Changing an antibody Fv against a bacterial GIY-YIG domain-containing protein

Our target is a bacterial GIY-YIG domain-containing protein, with this sequence: MERRSHVYMLASRRNGTLYTGSTIDLARRIYEHRTGAMPGFTRDYGVTMLVWYEEYPRINDARIREYAIKRWRRAWKLALIEAFNPARRDLYEELGF

We start from this antibody Fv: VH: QVQLVQSGAEVKKPGASVKVSCKASGYTFTYHYIHWVRQAPGQGLEWMGYINPRNGETKYHQNFKDRVTMTRDTSISTAYMELSRLRSDDTAVYYCAREGDTYPIGGGLAYWGQGTTVTVSS VL: DIVMSQSPSSLSASVGDRVTITCKSSQSIYNSIFRKNLLAWYQQKPGKSPKLLIYWASTRESGVPDRFSGSGSGTDFTLTISSLQPEDFATYYCQQADKGKTFGQGTKLEIK

Structure prediction before any mutation:
């Protein structure tokens, strides 16, 4: 297990629609969201801006966190993003794009 | 099999523009970024930028930002690079390239076009 | 930009030799998301497109002979050809992919 798992949030724009996911390969998953190779909600609604992520040793830990965050109120998700990424930058450049 | 086929050689005068095409086949064109890299005669490789063919989003190297435009036509799976206000030092071979299948990010450029020679001379 | 410096600029060698080419970056290219150094090596023959040999500093691209190996970390990287073959005479480039894309200036490997 050389690579760590992540839970992440995407936004359609600053203060737009949010999406939460988890993955064993953050860079590949974000690439797939941005190219539309990942069918579903984010492709259909253009939700591709990486605004937050958190590393976990195991995918199961990330999935537990993902499920918890998905049930959160929007205000709690935004508070987490604000603490991590106050400028609301698109963080995809940190992934070797 | 993945293939990138570029347009033919061009000879231009200083001050003109050139538009190089790169036709992709063997994969879903919109699922992979297209990079542009040039190489002056006897010189090394110089990354110019990329385009996301799905939405047209580009990133240009600072050295080209004010003169380069990268576009695409998804209906014919073709990417384009246009360089304006040409100078003699823009004489180079221009390549399009795509990242590999296993590691599409951070894994280097695995697929290359054959190159397009652009000569800028009076 | 992260500057990539290769050495030597050129070298001459014989078939069967072990050769080493180095590449230094102006800052670390270790990426914590990948837990890898985002360094690639390319081979280019005259009149041909570059061919990817190595990525993530040490991972060989599919179809590349095992006489090619990469090593190093942080800022210092090495490409090694363990037993030089006639088809290996070419120019070699390193490239970082951590912050933008920057190539080294190249190393020309010539037959002695």
């Amino acid at each position: 297990m050389e690579r760590r798992s992540h839970v992440y949030m995407l936004a359609s724009r600053r203060n737009g629609t949010l999406y939460t996911g988890s993955t064993i390969d953050l860079a590949r998953r974000i690439y797939e969201h941005r190219t539309g190779a990942m069918p579903g909600f984010t492709r259909d609604y253009g939700v591709t801006m990486l605004v937050w992520y958190e590393e976990y040793p195991r995918i199961n830990d990330a999935r537990i966190r993902e499920y918890a965050i998905k049930r959160w109120r929007r205000a709690w998700k935004l508070a987490l993003i604000e603490a991590f990424n106050p400028a609301r930058r698109d963080l995809y450049e940190e992934l070797g794009f | 099999q993945v293939q990138l086929v570029q347009s033919g050689a061009e000879v231009k005068k200083p001050g003109a523009s050139v538009k190089v095409s790169c036709k992709a086949s063997g994969y879903t064109f919109t699922y992979h970024y297209i990079h542009w890299v040039r190489q002056a005669p006897g010189q090394g490789l110089e990354w110019m930028g990329y385009i996301n063919p799905r939405n047209g989003e580009t990133k240009y190297h600072q050295n080209f930002k004010d003169r380069v435009t990268m576009t695409r036509d998804t209906s014919i799976s073709t990417a384009y690079m246009e360089l304006s206000r040409l100078r003699s030092d823009d004489t180079a071979v221009y390549y399009c390239a795509r990242e590999g299948d296993t590691y599409p990010i951070g894994g280097g450029l695995a697929y290359w076009g054959q190159g397009t020679t652009v000569t800028v001379s009076s | 930009d992260i500057v990539m410096s290769q050495s030597p600029s050129s070298l001459s060698a014989s078939v069967g030799d072990r050769v080493t080419i180095t590449c230094k970056s102006s800052q670390s290219i270790y990426n914590s998301i990948f837990r890898k150094n985002l360094l690639a090596w390319y081979q280019q023959k005259p009149g041909k497109s570059p061919k990817l040999l190595i990525y993530w500093a040490s991972t060989r691209e599919s179809g590349v002979p095992d006489r090619f190996s990469g090593s190093g970390s942080g800022t210092d990287f090495t490409l090694t050809i363990s037993s030089l073959q006639p088809e290996d005479f070419a120019t070699y480039y390193c490239q970082q992919a951590d912050k933008g894309k920057t190539f080294g200036q190249g190393t020309k490997l010539e037959i002695k």

The site centers on target A27, R28, Y31, R34 and T35, all helical, and on the target's C-terminal end, E93 to F97. The Fv reaches across both, with VH I105 of CDR-H3 touching each. Antibody residues always carry VH or VL, all others belong to the target, and numbering is sequential along each chain.

Every structure and binding outcome here is predicted by a model, and none is measured. Each step changes the best design so far, which we call the template, and is compared with it.

We begin with VH T30Y and VH K59H, and predicted affinity falls steeply. In the template, VH T30 in CDR-H1 only grazes target T35, while VH K59 in CDR-H2 forms a salt bridge with target E93. Histidine is shorter and mostly neutral, so losing that bridge is a plausible cause. However, the model cannot place this variant reliably, and the tyrosine may contribute.

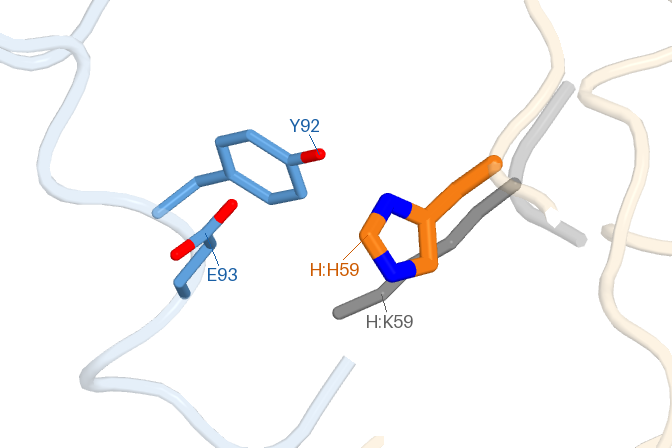
VH K59H near target Y92 and E93, with the old side chain gray, the new one orange and the target's residues blue. Only one of the repeated predictions is pictured each time, with dashes for its possible hydrogen bonds; some don't hold up in repeat predictions, and the text doesn't count them.

Next come VH Y31R and VH T102S, a pair the calculation favors. In CDR-H1, the arginine keeps the tyrosine's contact with target A37, and a backbone hydrogen bond shifts from target T35 to Y31. In CDR-H3, the serine gives up a backbone hydrogen bond to target R28, but neighboring VH Y103 now lies against R28 and hydrogen bonds to D25. Perhaps the loop settles better, though we cannot divide the credit. Both changes enter the template.

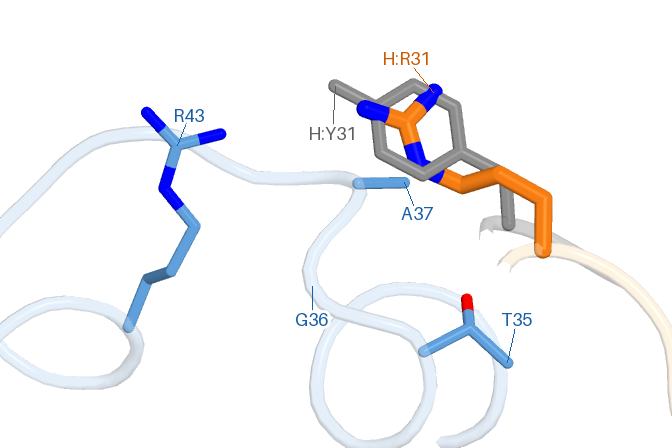
VH Y31R beside target T35, G36, A37 and R43.

With VH N52W and VH R54D, the design is much less likely to bind, by the model. In CDR-H2, the asparagine hydrogen bonds to the backbone of target R34, and the arginine rests on T35, G36 and R43. The variant has no trustworthy bound structure. An acid near target R43 sounds sensible, but tryptophan may be too bulky for such a close approach to the backbone.

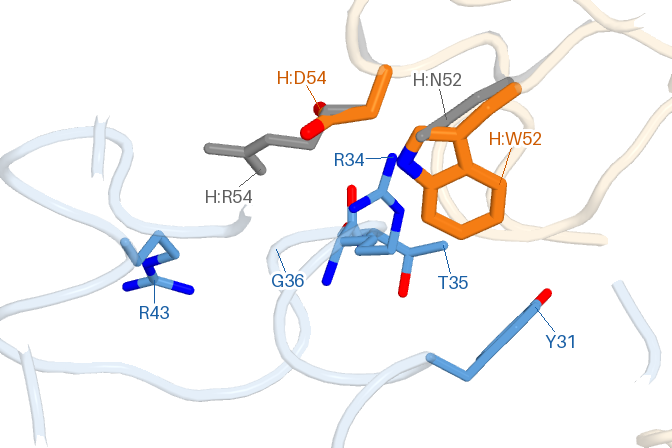
VH N52W and VH R54D, overlaid on the template's pose, with target Y31, R34, T35, G36 and R43.

Combining VH R31G with VH I105L is expected to reduce affinity. Glycine loses the arginine's contact with target A37 and the backbone hydrogen bond to Y31. Leucine keeps isoleucine's contacts with target A27, Y31 and F97, but lets go of L95. Either loss could matter, and the template stays as it is.

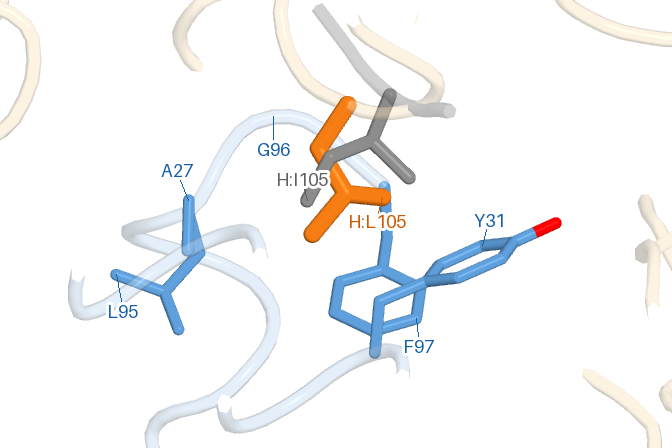
VH I105L among target A27, Y31, L95, G96 and F97.

Now we make VH I105V alone, and predicted affinity rises. Valine still meets target A27, Y31 and F97, and touches G96 in place of L95. Meanwhile VH Y33 gains a hydrogen bond to target R34, and VH Y50 settles against Y92. Valine keeps isoleucine's branch near the backbone with one carbon fewer, which may let the surrounding loops sit closer. We carry this change forward.

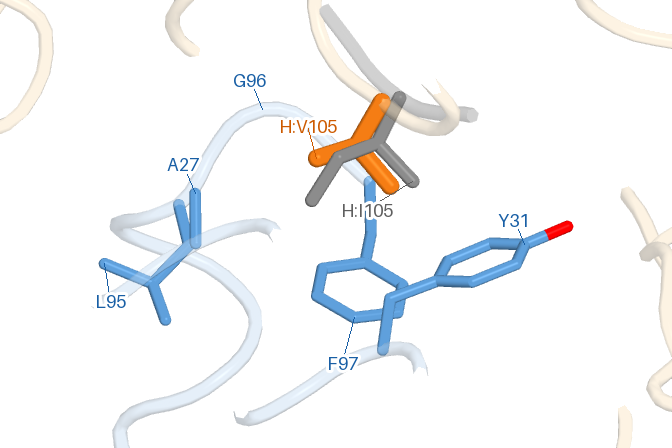
VH I105V among target A27, Y31, L95, G96 and F97.

One residue along, VH G106D is strongly disfavored by the calculation. The glycine makes a main-chain hydrogen bond with the backbone of target G96, and with aspartate the model finds no convincing complex. Two backbones this close probably leave little room for a side chain, especially a charged one.

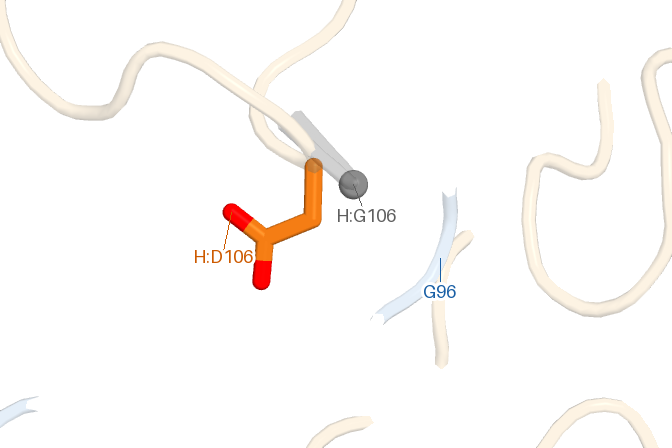
VH G106D next to target G96.

The step to VH V105G sends predicted affinity sharply down. Where valine fits against target A27, Y31, G96 and F97, glycine hardly reaches F97, and VH Y50 also loses its packing against Y92. The likely cost is a hydrophobic patch left uncovered.

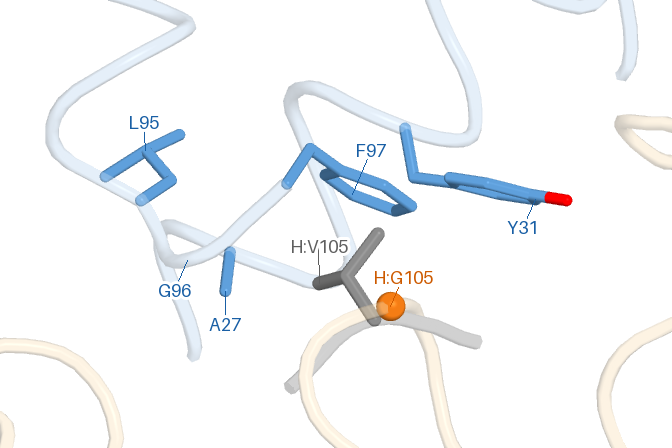
VH V105G with target A27, Y31, L95, G96 and F97.

What about VH R31Y together with VH V105L? They are expected to reduce affinity greatly. Tyrosine touches target G36 and A37, where arginine touches T35 and A37. Leucine keeps all of valine's partners and adds target L95. These contacts do not explain the drop, and they remind us that touching more of the target need not mean fitting it better.

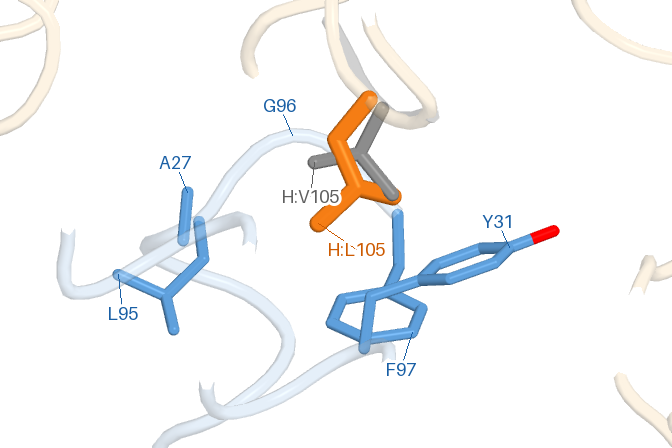
VH V105L with target A27, Y31, L95, G96 and F97.

For VH R31D with VH Y103S, the model makes binding far less likely. It offers no dependable arrangement, so we reason from the template. There the arginine lies on target T35 and A37, while the tyrosine covers R3, D25 and R28 and hydrogen bonds to D25. Both replacements are shorter, and any attraction between aspartate and nearby target R43 apparently fails to compensate.

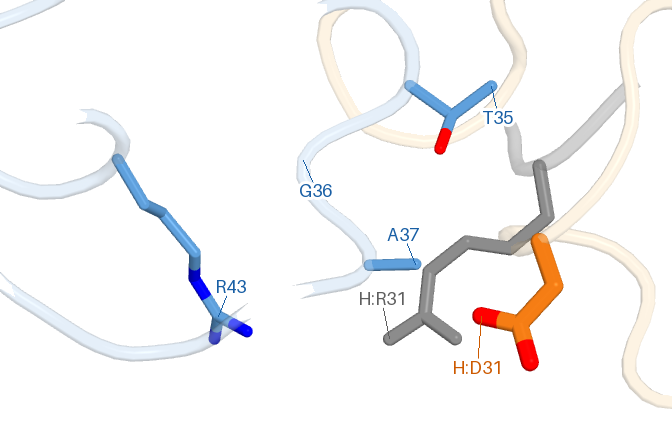
VH R31D near target T35, G36, A37 and R43.

Predicted affinity for the next change, VH V105F, falls a long way. The ring keeps target A27, Y31 and F97, and reaches R28 while leaving G96. Hydrogen bonds disappear between VH G106 and target G96, and between VL K101 and the backbone of target F97. The extra bulk seems to pry the target's tail away from the antibody.

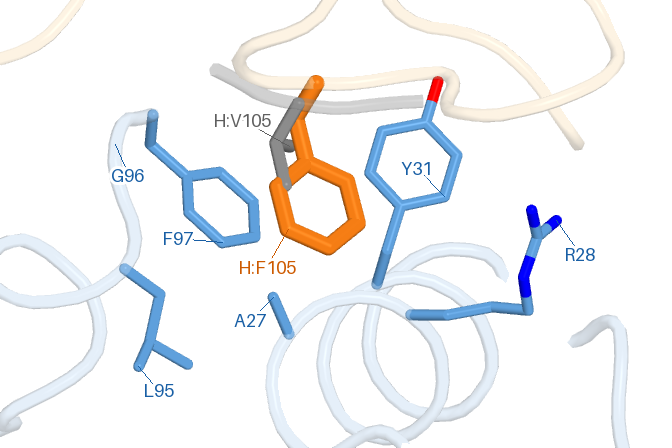
VH V105F among target A27, R28, Y31, L95, G96 and F97.

We turn to VH Y50I and VH P104Q, which the calculation heavily disfavors. In the template, the CDR-H2 tyrosine hydrogen bonds to target Y92 and leans on Y92 and F97, while the proline sits against R28 and Y31. The variant's placement is uncertain. Isoleucine lacks the ring and hydroxyl, and glutamine lacks proline's rigidity, so either could be responsible.

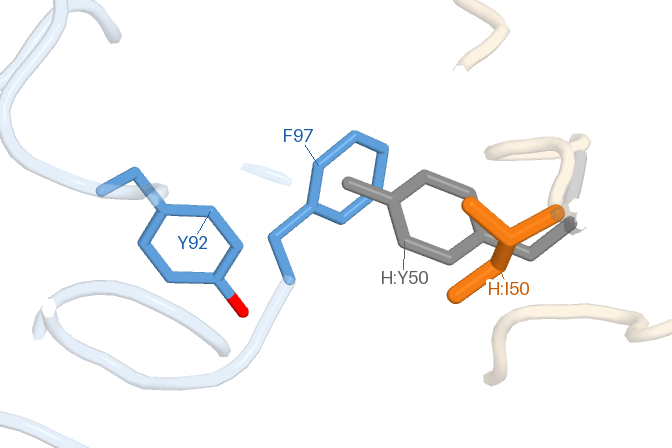
VH Y50I beside target Y92 and F97.

On its own, VH Y103S leaves predicted affinity about level, and we keep the template. Serine gives up the tyrosine's contacts with target R3 and D25 and only brushes R28. New contacts may compensate, as VH D101 makes a backbone hydrogen bond to target R28 and VL I33 meets H6. This suggests that the earlier fall with VH R31D and VH Y103S comes from the aspartate, alone or in combination.

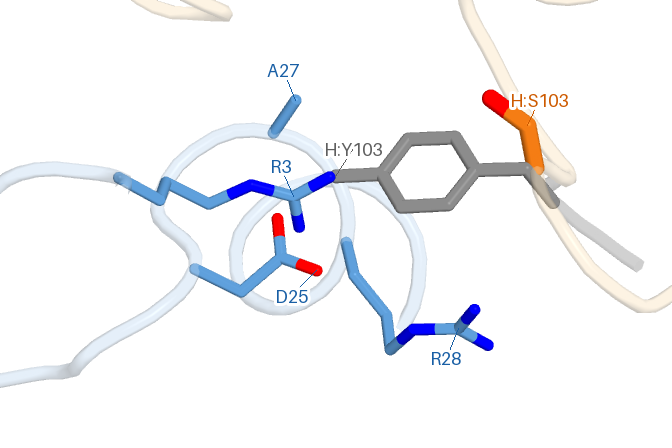
VH Y103S with target R3, D25, A27 and R28.

Pairing VH V105L with VL D98N lowers predicted affinity markedly. The CDR-L3 position scarcely touches target E93 with either side chain. Leucine holds target A27, Y31 and F97 but loses G96, and neighboring VH P104 comes off R28. Leucine is the likelier culprit, since every design containing it here is disfavored, though it has always come with another change.

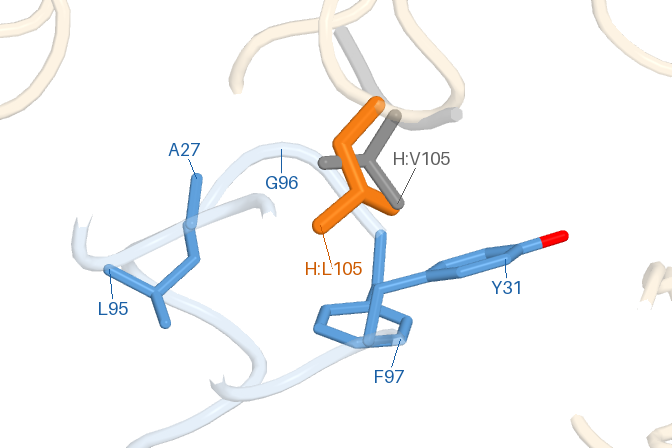
VH V105L beside target A27, Y31, L95, G96 and F97.

Back in CDR-H2, VH N52Y makes the design much less likely to bind, by the model. No reliable complex emerges. As with the earlier tryptophan, a large ring replaces a small amide that hydrogen bonds to the backbone of target R34. This time the change stands alone, so we can more safely infer that the position needs a compact polar group.

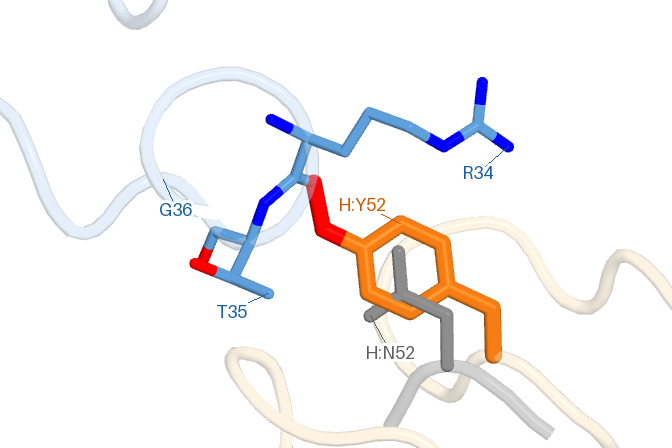
VH N52Y near target R34, T35 and G36.

Taken together, VH Y103E and VH P104I are expected to reduce affinity substantially. Glutamate replaces a hydrogen bond to target D25 with a nearby like charge. Isoleucine keeps target Y31 but trades R28 for F97, while VH Y33 loses F97 and VH Y50 loses Y92. Since serine is tolerated at VH 103, repulsion or a reshaped loop is a better guess than the missing ring.

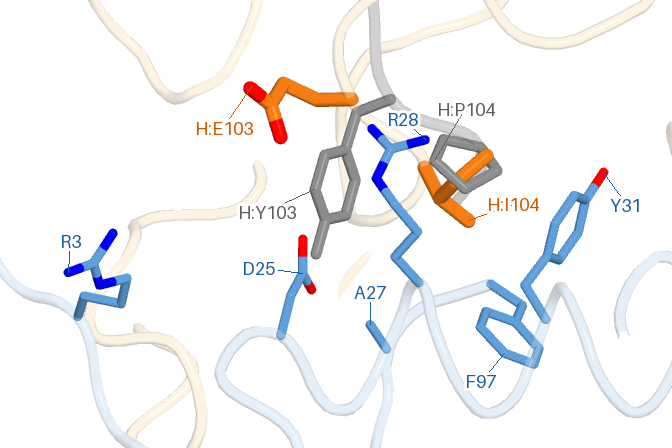
VH Y103E and VH P104I with target R3, D25, A27, R28, Y31 and F97.

With VH H32M and VH R54H, predicted affinity rises. Methionine in CDR-H1 lies against target Y31, which the old histidine only skims. The new histidine in CDR-H2 keeps arginine's contacts with target T35 and G36 without holding a positive charge beside R43. Better packing and less repulsion are both plausible, and this step cannot separate them. Both changes join the template.

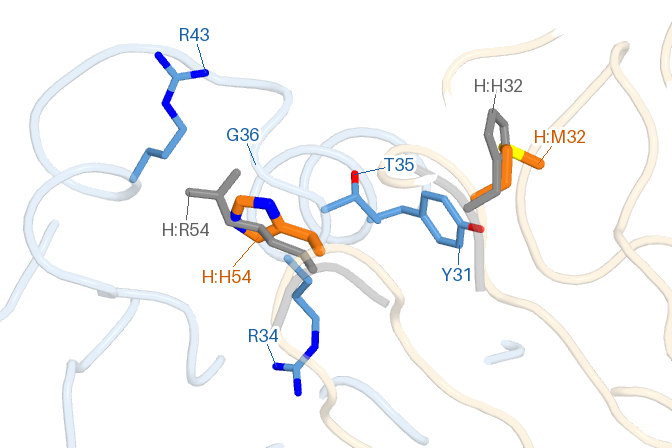
VH H32M and VH R54H with target Y31, R34, T35, G36 and R43.

That template is the best design overall, and the calculation favors it strongly over the start. It carries VH Y31R, VH H32M, VH R54H, VH T102S and VH I105V, with VL unchanged.

Here is its sequence: VH: QVQLVQSGAEVKKPGASVKVSCKASGYTFTRMYIHWVRQAPGQGLEWMGYINPHNGETKYHQNFKDRVTMTRDTSISTAYMELSRLRSDDTAVYYCAREGDSYPVGGGLAYWGQGTTVTVSS VL: DIVMSQSPSSLSASVGDRVTITCKSSQSIYNSIFRKNLLAWYQQKPGKSPKLLIYWASTRESGVPDRFSGSGSGTDFTLTISSLQPEDFATYYCQQADKGKTFGQGTKLEIK

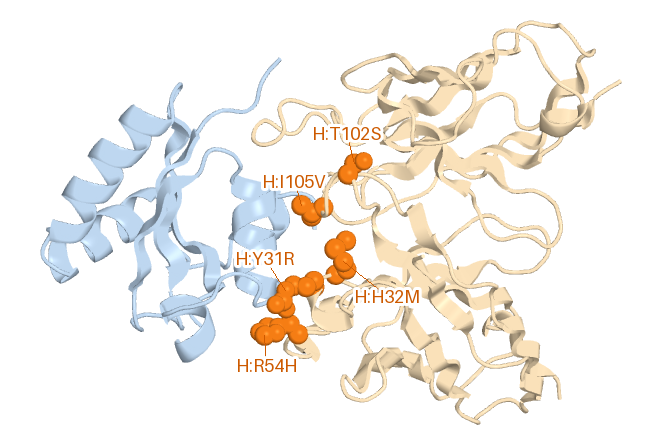
The whole final complex, with the target pale blue, the antibody pale orange and the side chains that differ from the start as orange spheres.

So what does this target want? At the center, the predictions favor a small, branched hydrophobic residue, valine, at VH 105 against target A27, Y31 and F97, followed by glycine at VH 106 to meet the backbone of G96. They also favor asparagine at VH 52 for the backbone of target R34.

On the weaker evidence of paired changes, they favor arginine at VH 31, serine at VH 102, methionine at VH 32 and proline at VH 104 against target Y31, tyrosine at VH 50 for Y92, histidine at VH 54 for T35 and G36, and lysine at VH 59 for E93. VH 103 accepts tyrosine or serine. In the model, VL I33 and VL F34 cover target L95, VL R35 pairs with E55, and VL N31 and VL K101 hold the tail's backbone, although no step tests them.

The predictions argue against glycine, phenylalanine and probably leucine at VH 105, large rings at VH 52, and an acid at VH 106 or, less certainly, at VH 31 or VH 103. Above all, they favor side chains that cover the target's hydrophobic patch while leaving its backbone within reach of hydrogen bonds.